# Side-chain preferences of a minibinder against a DUF4406 domain-containing protein

The binder covers a mixed surface on a DUF4406 domain-containing protein from Actinomycetes. Helices, a short strand and a leucine-rich stretch near the N-terminus supply hydrophobic side chains, interspersed with polar and charged groups.

The target sequence, which may be one domain of the protein, is: MATRHLDHPLLDLTERPVVYICSPYSGDIAGNIRLARSFSAVAVSRGTVPLAPHLVFPQFMDDEDPLDRELAMLMNKILLERCDEIWVYQPTVSAGMKQEIQWAHSRGMVVRFFDIDFTEVTR

The starting design, a 68-residue minibinder with three helices, is: LSKEELEALAREWQRELVEGYDRAAREAEEAGRPESPEDIEARVAERVFEDNPRATAGAQLYLVLYPR

Predicted structure:
Amino acid sequence: MATRHLDHPLLDLTERPVVYICSPYSGDIAGNIRLARSFSAVAVSRGTVPLAPHLVFPQFMDDEDPLDRELAMLMNKILLERCDEIWVYQPTVSAGMKQEIQWAHSRGMVVRFFDIDFTEVTR
Amino acid sequence: LSKEELEALAREWQRELVEGYDRAAREAEEAGRPESPEDIEARVAERVFEDNPRATAGAQLYLVLYPR
Repeated sequence: MATRHLDHPLLDLTERPVVYICSPYSGDIAGNIRLARSFSAVAVSRGTVPLAPHLVFPQFMDDEDPLDRELAMLMNKILLERCDEIWVYQPTVSAGMKQEIQWAHSRGMVVRFFDIDFTEVTR
Repeated sequence: LSKEELEALAREWQRELVEGYDRAAREAEEAGRPESPEDIEARVAERVFEDNPRATAGAQLYLVLYPR
């Protein structure tokens, strides 16, 4: 039986690797939030804890406030540096995503690429 | 938000994942359609992310900011 530990206390989640969800935002924002949601759900099913900035910052910050916008940009880099891996949605890689990949490389983080079906792309 | 508030959101998030998984697994068994635990977990997680975005965001922040 291949049972996930979802029925364990939250404390088991603190043992999971934390993965930064690198996906597009600009353009179709609502669709890109849905994409981030789906990608993050796959990450949970793979035994990780996802950190998806596109799901986090809209809940706690006002994008119309220039200070909040600046804080979100700074927080993205700080939060990425705390993650164990970066998971990249390969079908769409924006300039911002390329920057995040470069930050991950400079930190020696595990970088993984996923296709449109959220299946890891092997090279 | 304080550490305690983020922790409460993370516990709410986990609770919804566990309850959602148990419900979805029961429904699949009763319907006679086998579904892998991994597939159930993914669709339940996606539903919780959509239905409770604040707990989802809080849990992500809590686990990143206060790792063990």

All structures and outcomes are computational, with each verdict resting on a predicted interface rather than an assay. Each step mutates the current lead, the best design up to that point, and is compared with it.

## 1. p.Pro67Arg

The mutation p.Pro67Arg is predicted to be beneficial and is carried forward. In the binder's C-terminal loop, proline has no lasting contact with the target. Arginine lies against target Val18, hydrogen-bonds to the backbone of Arg82 and forms a salt bridge with Asp84. Its reach and positive charge apparently outweigh the loss of contact between binder Arg68 and target Thr14.

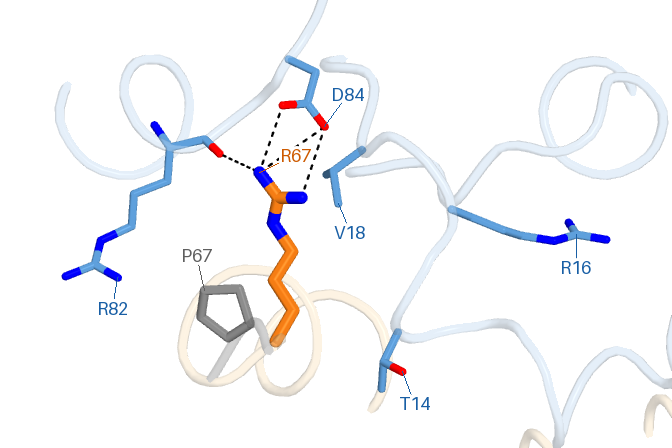
Close-up of p.Pro67Arg, with the old side chain gray, the new one orange, and target Thr14, Arg16, Val18, Arg82 and Asp84 blue. Here and below, any dashes link polar atoms that lie close in one sampled model; the text counts only contacts that most of the models share.

## 2. p.Leu61Met

With p.Leu61Met, computed binding goes down sharply, so leucine stays. From helix 3, Leu61 touches target Val56, Phe60 and Leu79. Methionine loses Phe60, and binder Pro53 also parts from target Gln59. Both side chains are hydrophobic, which suggests that this patch prefers the branched shape of leucine.

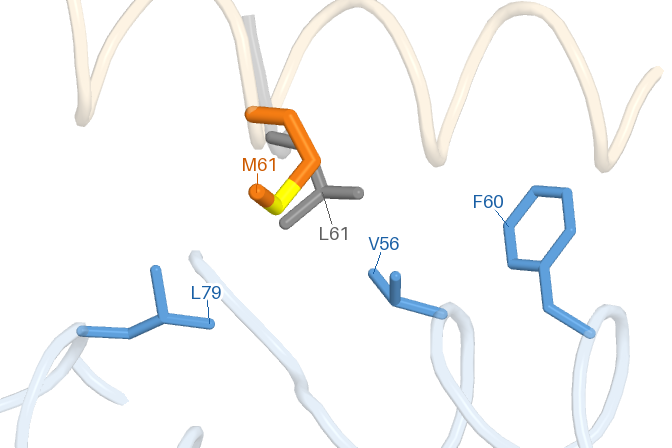
The p.Leu61Met site beside target Val56, Phe60 and Leu79.

## 3. p.Arg67Ile

The p.Arg67Ile variant scores far below the current lead and is discarded. Isoleucine cannot reproduce the loop arginine's salt bridge to target Asp84 or offer a side-chain hydrogen bond. This may contribute, but the variant cannot be placed reliably on the target, so its contacts are unknown.

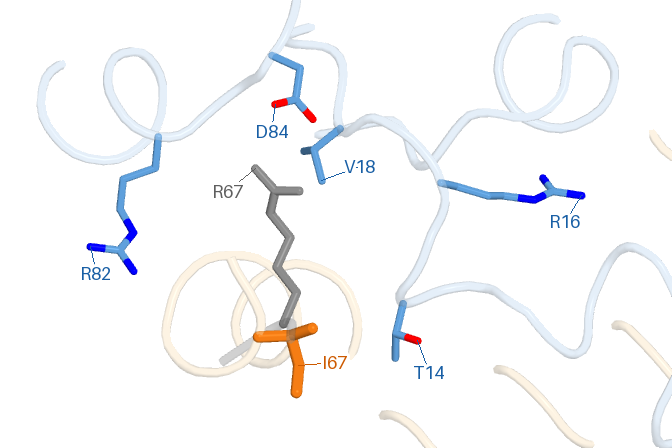
The p.Arg67Ile site with target Val18, Arg82 and Asp84.

## 4. p.Arg54Pro

Introducing p.Arg54Pro gives a poorer predicted binder, and arginine is retained. Binder Arg54 only grazes target Gln59 and Phe60, while proline grazes Gln59 alone. So small a difference explains little. Proline may instead strain this early part of helix 3, since its ring restricts the backbone.

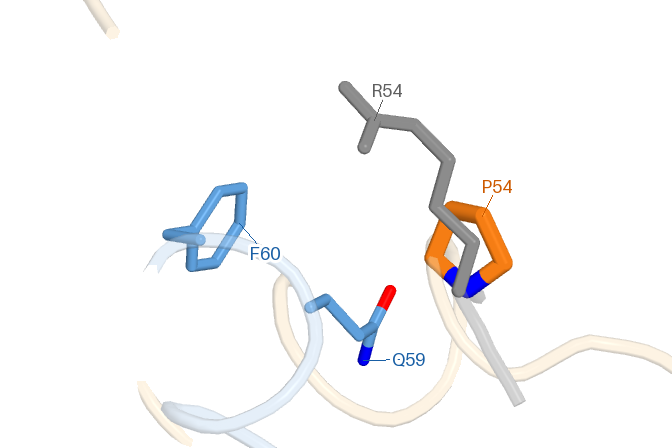
Target Gln59 and Phe60 next to p.Arg54Pro.

## 5. p.Glu50Ala

The mutation p.Glu50Ala is predicted to be strongly deleterious and is dropped. In helix 2, Glu50 rests against target Arg37, placing a negative side chain near a positive one. The alanine variant yields no dependable complex, though the loss of both reach and charge is a plausible cause.

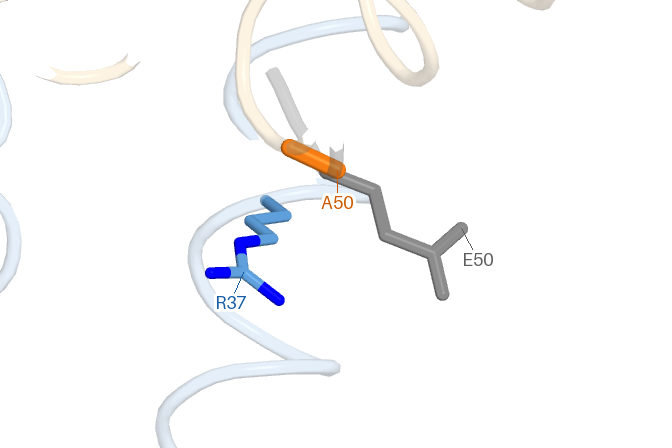
Close-up of p.Glu50Ala and target Arg37.

## 6. p.Glu41Leu + p.Glu46Lys + p.Ala57Val

Computed binding falls steeply with p.Glu41Leu + p.Glu46Lys + p.Ala57Val, and the current lead stands. In helix 2, Glu41 forms a salt bridge with target Arg16 and touches Val44 and Ser45, while Glu46 meets target Arg37 and Ala41 and hydrogen-bonds to Ser38. In helix 3, Ala57 sits against target Val56, Gln59 and Phe60.

The variant's placement is uncertain. Lysine could repel target Arg37, or valine could crowd the alanine's site, but this step isolates no single mutation.

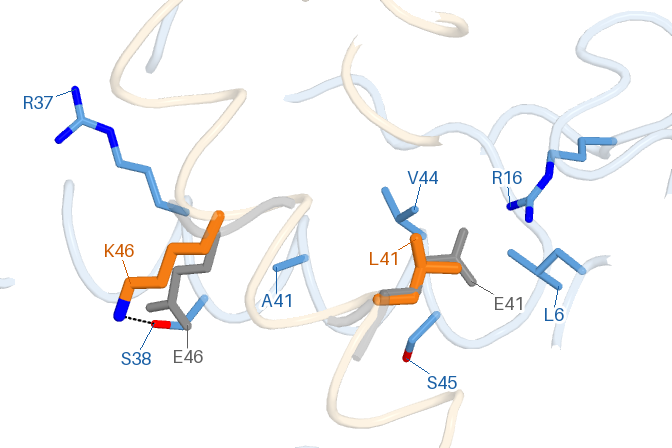
View of p.Glu41Leu + p.Glu46Lys with target Arg16, Arg37, Ser38, Val44 and Ser45.

## 7. p.Arg67Val

With p.Arg67Val the design is a much poorer predicted binder, so arginine remains. Like isoleucine, valine removes the charge that pairs with target Asp84 and leaves no trustworthy model of the complex. The original proline also lacks that charge, so these β-branched hydrophobic residues may carry some further cost in the loop.

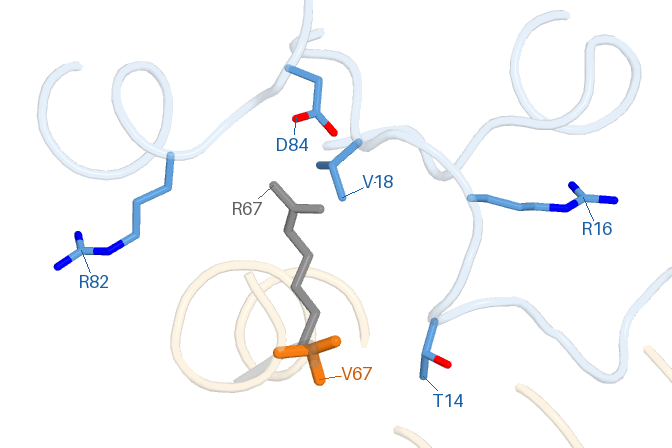
Target Val18, Arg82 and Asp84 around p.Arg67Val.

## 8. p.Leu17Ile + p.Ala42Val + p.Ala57Gln

The combination p.Leu17Ile + p.Ala42Val + p.Ala57Gln scores far below the current lead and is set aside. Leu17 in helix 1 has no consistent target partner, and Ala42 in helix 2 merely brushes target Ala41 and Ser45. Binder Ala57 is the most engaged, lying against target Val56, Gln59 and Phe60. Glutamine may be too large there, but with three mutations and no reliable structure, effects on the binder's own fold are also possible.

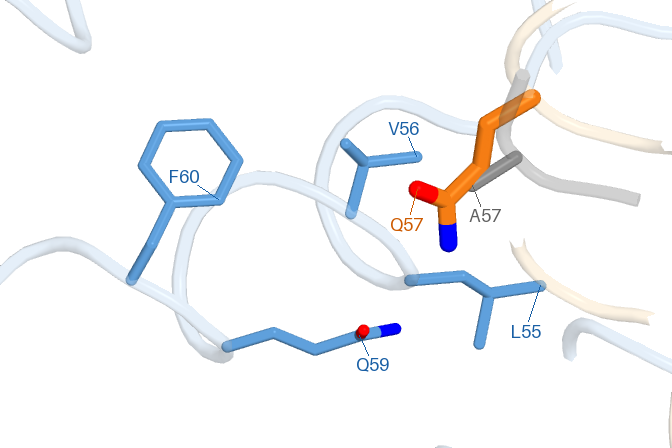
The p.Ala57Gln site with target Leu55, Val56, Gln59 and Phe60.

## 9. p.Pro53Thr

The mutation p.Pro53Thr is predicted to be neutral and is not adopted. Early in helix 3, threonine replaces proline's packing against target Gln59 with a hydrogen bond to the same residue. Elsewhere, binder Arg67 loses its hydrogen bond to the backbone of target Arg82. The gains and losses may roughly cancel.

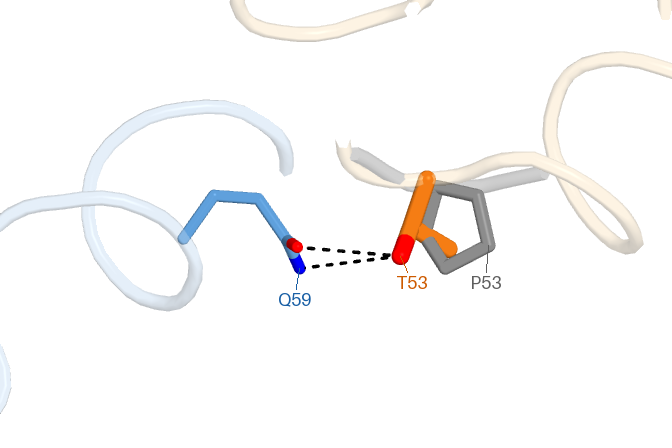
Close-up of p.Pro53Thr beside target Gln59.

## 10. p.Tyr21Leu + p.Glu41Leu + p.Arg54Gly

Together, p.Tyr21Leu + p.Glu41Leu + p.Arg54Gly send computed binding far down, leaving the current lead unchanged. Beforehand, Tyr21 in helix 1 has no stable target contact, and binder Arg54 only skims target Gln59 and Phe60. Leucine at binder position 41 cannot keep the salt bridge to target Arg16, and glycine may loosen helix 3. No credible binding arrangement emerges, and the three effects cannot be separated.

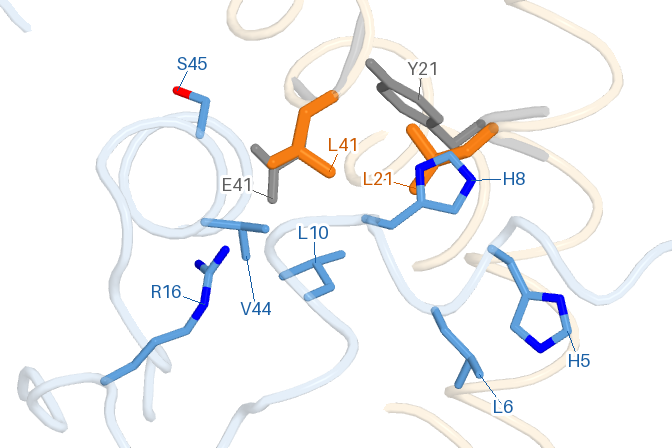
View of p.Tyr21Leu + p.Glu41Leu with target His8, Leu10, Arg16, Val44 and Ser45.

## 11. p.Ala45Trp

A far poorer predicted binder results from p.Ala45Trp, and alanine is kept. Its methyl group lies against target Ala41 and Val44, where helix 2 meets a target helix. The tryptophan variant has no well-defined position on the target, probably because so large a ring prevents the helices from approaching closely.

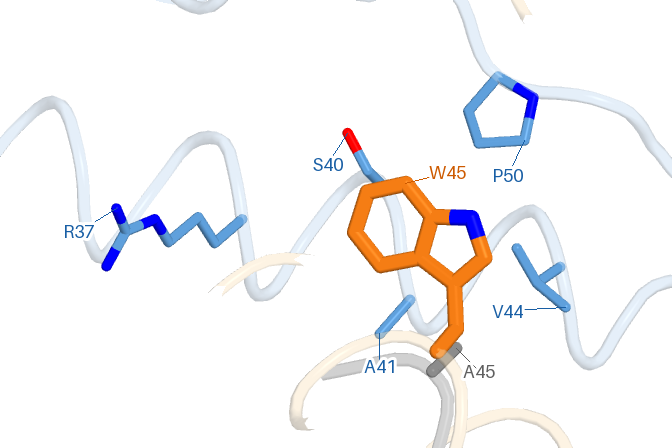
The p.Ala45Trp site with target Arg37, Ser40, Ala41, Val44 and Pro50.

## 12. p.Gln60Met

With p.Gln60Met, computed binding goes up, and the variant becomes the current lead. In helix 3, glutamine hydrogen-bonds to the backbone of target Pro50 and Ala52 and touches Pro50, Leu51 and Val56. Methionine gives up those bonds but keeps the packing and extends it to target Ala52 and Leu55. A flexible nonpolar chain seems to suit this hydrophobic site better, even though binder Phe49 loses contact with target Val44.

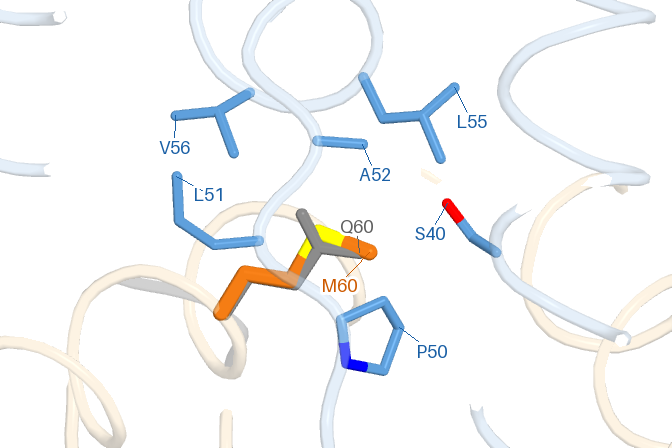
Target Pro50, Leu51, Ala52, Leu55 and Val56 around p.Gln60Met.

## 13. p.Val18Ile

The p.Val18Ile variant scores about level with the current lead and is not taken forward. In helix 1, binder Val18 contacts target His8, Leu10 and Leu11, whereas isoleucine contacts His8 and Leu10. The extra carbon appears to offer no advantage against this target loop.

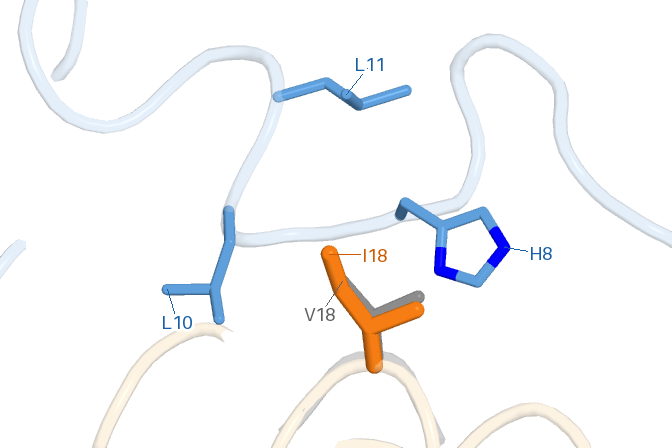
The p.Val18Ile site beside target His8, Leu10 and Leu11.

## 14. p.Glu50Asp + p.Met60Gln + p.Leu63Ile

The set p.Glu50Asp + p.Met60Gln + p.Leu63Ile is predicted to be highly deleterious and is rejected. It shortens the acid facing target Arg37, reverses step 12, and moves the branch point of a helix 3 side chain that touches target Thr14 and Val49. The new contacts cannot be established. Losing methionine probably costs something, but earlier leads accommodate glutamine, so one or both of the other mutations likely contribute.

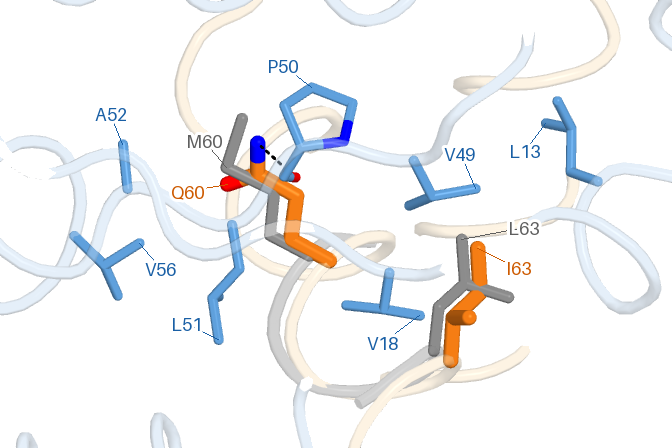
View of p.Met60Gln + p.Leu63Ile with target Leu13, Val49, Pro50, Leu51 and Val56.

## 15. p.Phe49Met

The mutation p.Phe49Met makes a better predicted binder and joins the current lead. At this helix 2 position, both side chains lie against target Arg37, Ser40 and Ala41, so the local contacts do not explain the gain. Binder Leu63 does acquire a contact with target Leu13, perhaps because the more flexible methionine lets the binder settle differently.

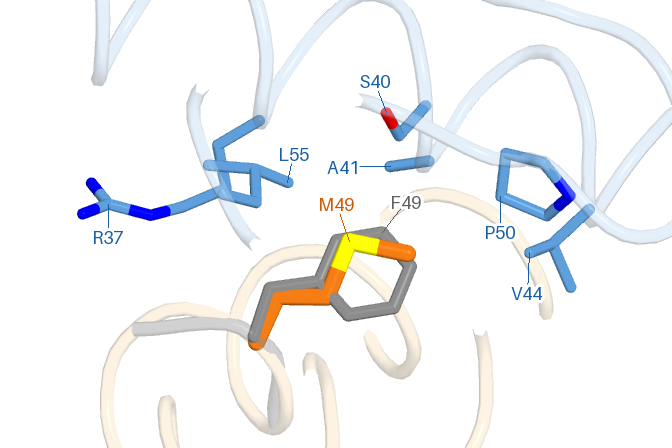
Close-up of p.Phe49Met with target Arg37, Ser40, Ala41 and Val44.

## 16. p.Val64Ala

Computed binding is essentially unchanged by p.Val64Ala, and valine stays. From helix 3, Val64 reaches target Val18, Leu51 and Arg82, while alanine keeps only Leu51. The lost contacts seem to contribute little at this position.

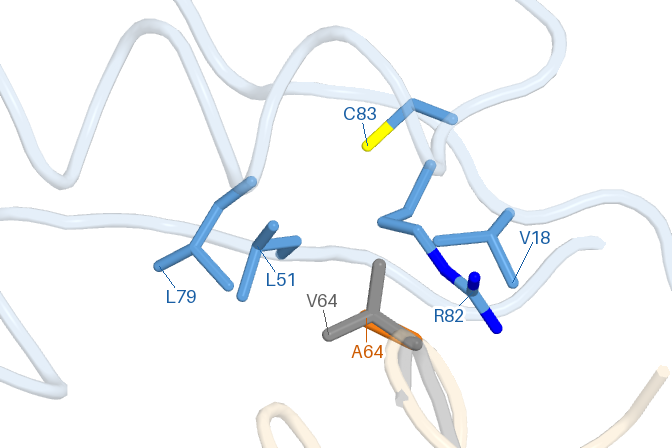
Target Val18, Leu51, Leu79 and Arg82 near p.Val64Ala.

## 17. p.Val18Ile + p.Glu41Leu + p.Leu65Phe

The variant p.Val18Ile + p.Glu41Leu + p.Leu65Phe scores above the current lead and replaces it. Binder Ile18 keeps valine's contacts with target His8 and Leu10. Binder Glu41 by now touches target Pro9 and Ser45 without its earlier salt bridge, and leucine instead meets Leu10, Val44 and Ser45. In helix 3, Leu65 scarcely reaches target Leu79 and Arg82, whereas phenylalanine rests on both and makes a backbone hydrogen bond to Arg82.

Elsewhere, binder Trp13 gains target Val44, and binder Glu38 gains contact with target Ser45 and a salt bridge to Arg46. Fuller hydrophobic packing is a reasonable explanation, although no mutation can be credited individually. The result also shows that p.Glu41Leu, present in steps 6 and 10, is acceptable in this context.

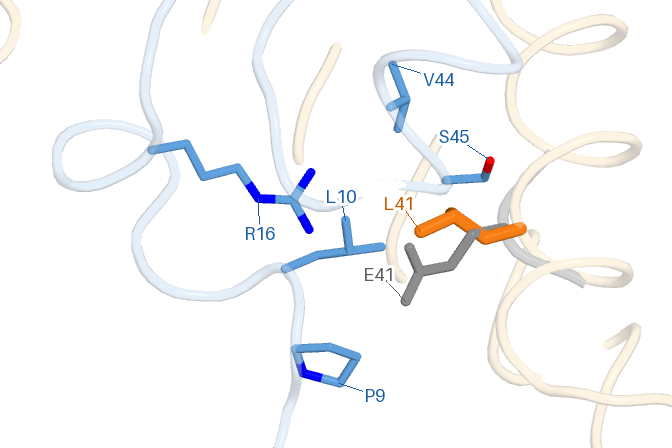
The p.Glu41Leu site with target Pro9, Leu10, Arg16, Val44 and Ser45.

## 18. p.Gly58Phe

The mutation p.Gly58Phe is predicted to be neutral, so glycine is retained. In helix 3, phenylalanine turns a marginal contact with target Phe60 into definite packing. However, binder Leu1 and Arg54 both lose Phe60, and binder Trp13 loses target Val44. The new ring appears to trade one set of contacts for another.

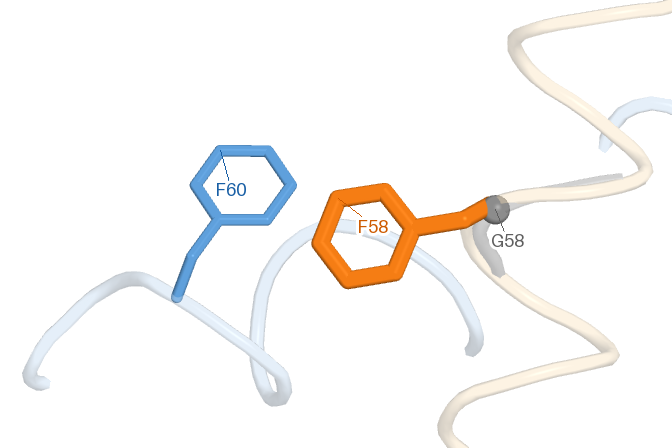
Close-up of p.Gly58Phe and target Phe60.

## The resulting design and what the predictions favor

The best design is the lead from step 17, which carries p.Val18Ile + p.Glu41Leu + p.Phe49Met + p.Gln60Met + p.Leu65Phe + p.Pro67Arg. It scores far above the starting design, and its interface is predicted with confidence.

Its sequence is: LSKEELEALAREWQRELIEGYDRAAREAEEAGRPESPEDILARVAERVMEDNPRATAGAMLYLVFYRR

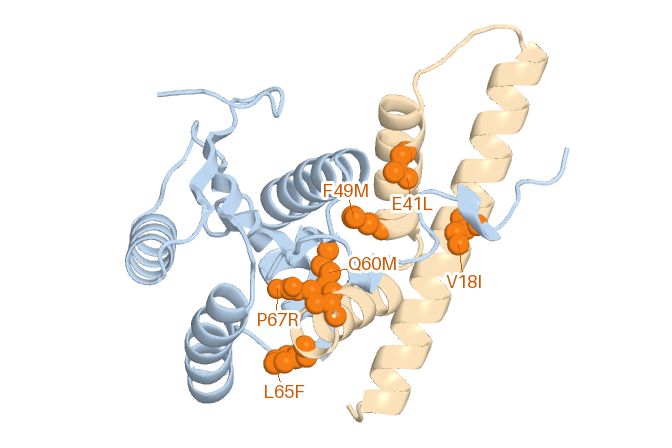
The whole final complex, with the target pale blue, the binder pale orange and side chains that differ from the start as orange spheres.

The predictions favor a hydrophobic face on helix 3. Binder Ala57, Met60 and Leu61 cover the patch around target Val56, with methionine preferred to glutamine at position 60 and leucine to methionine at 61. Binder Leu63, Val64 and Phe65 extend this face toward target Val49, Leu51 and Leu79, although position 64 tolerates alanine. Helix 1 covers the target's N-terminal stretch, using Trp13, Gln14 and either valine or isoleucine at position 18.

On helix 2, the favored pattern is a small residue at 45, methionine at 49 and glutamate at 50, facing target Arg37. Support for binder Leu41, Glu46, Ala57 and Phe65 comes only from combined mutations. In the binder's C-terminal loop, the predictions favor arginine at 67, paired with target Asp84.

They argue against a bulky ring at binder position 45, alanine at 50, proline at 54 and β-branched hydrophobic residues at 67. More tentatively, they disfavor a positive charge at 46 and side chains larger than alanine at 57.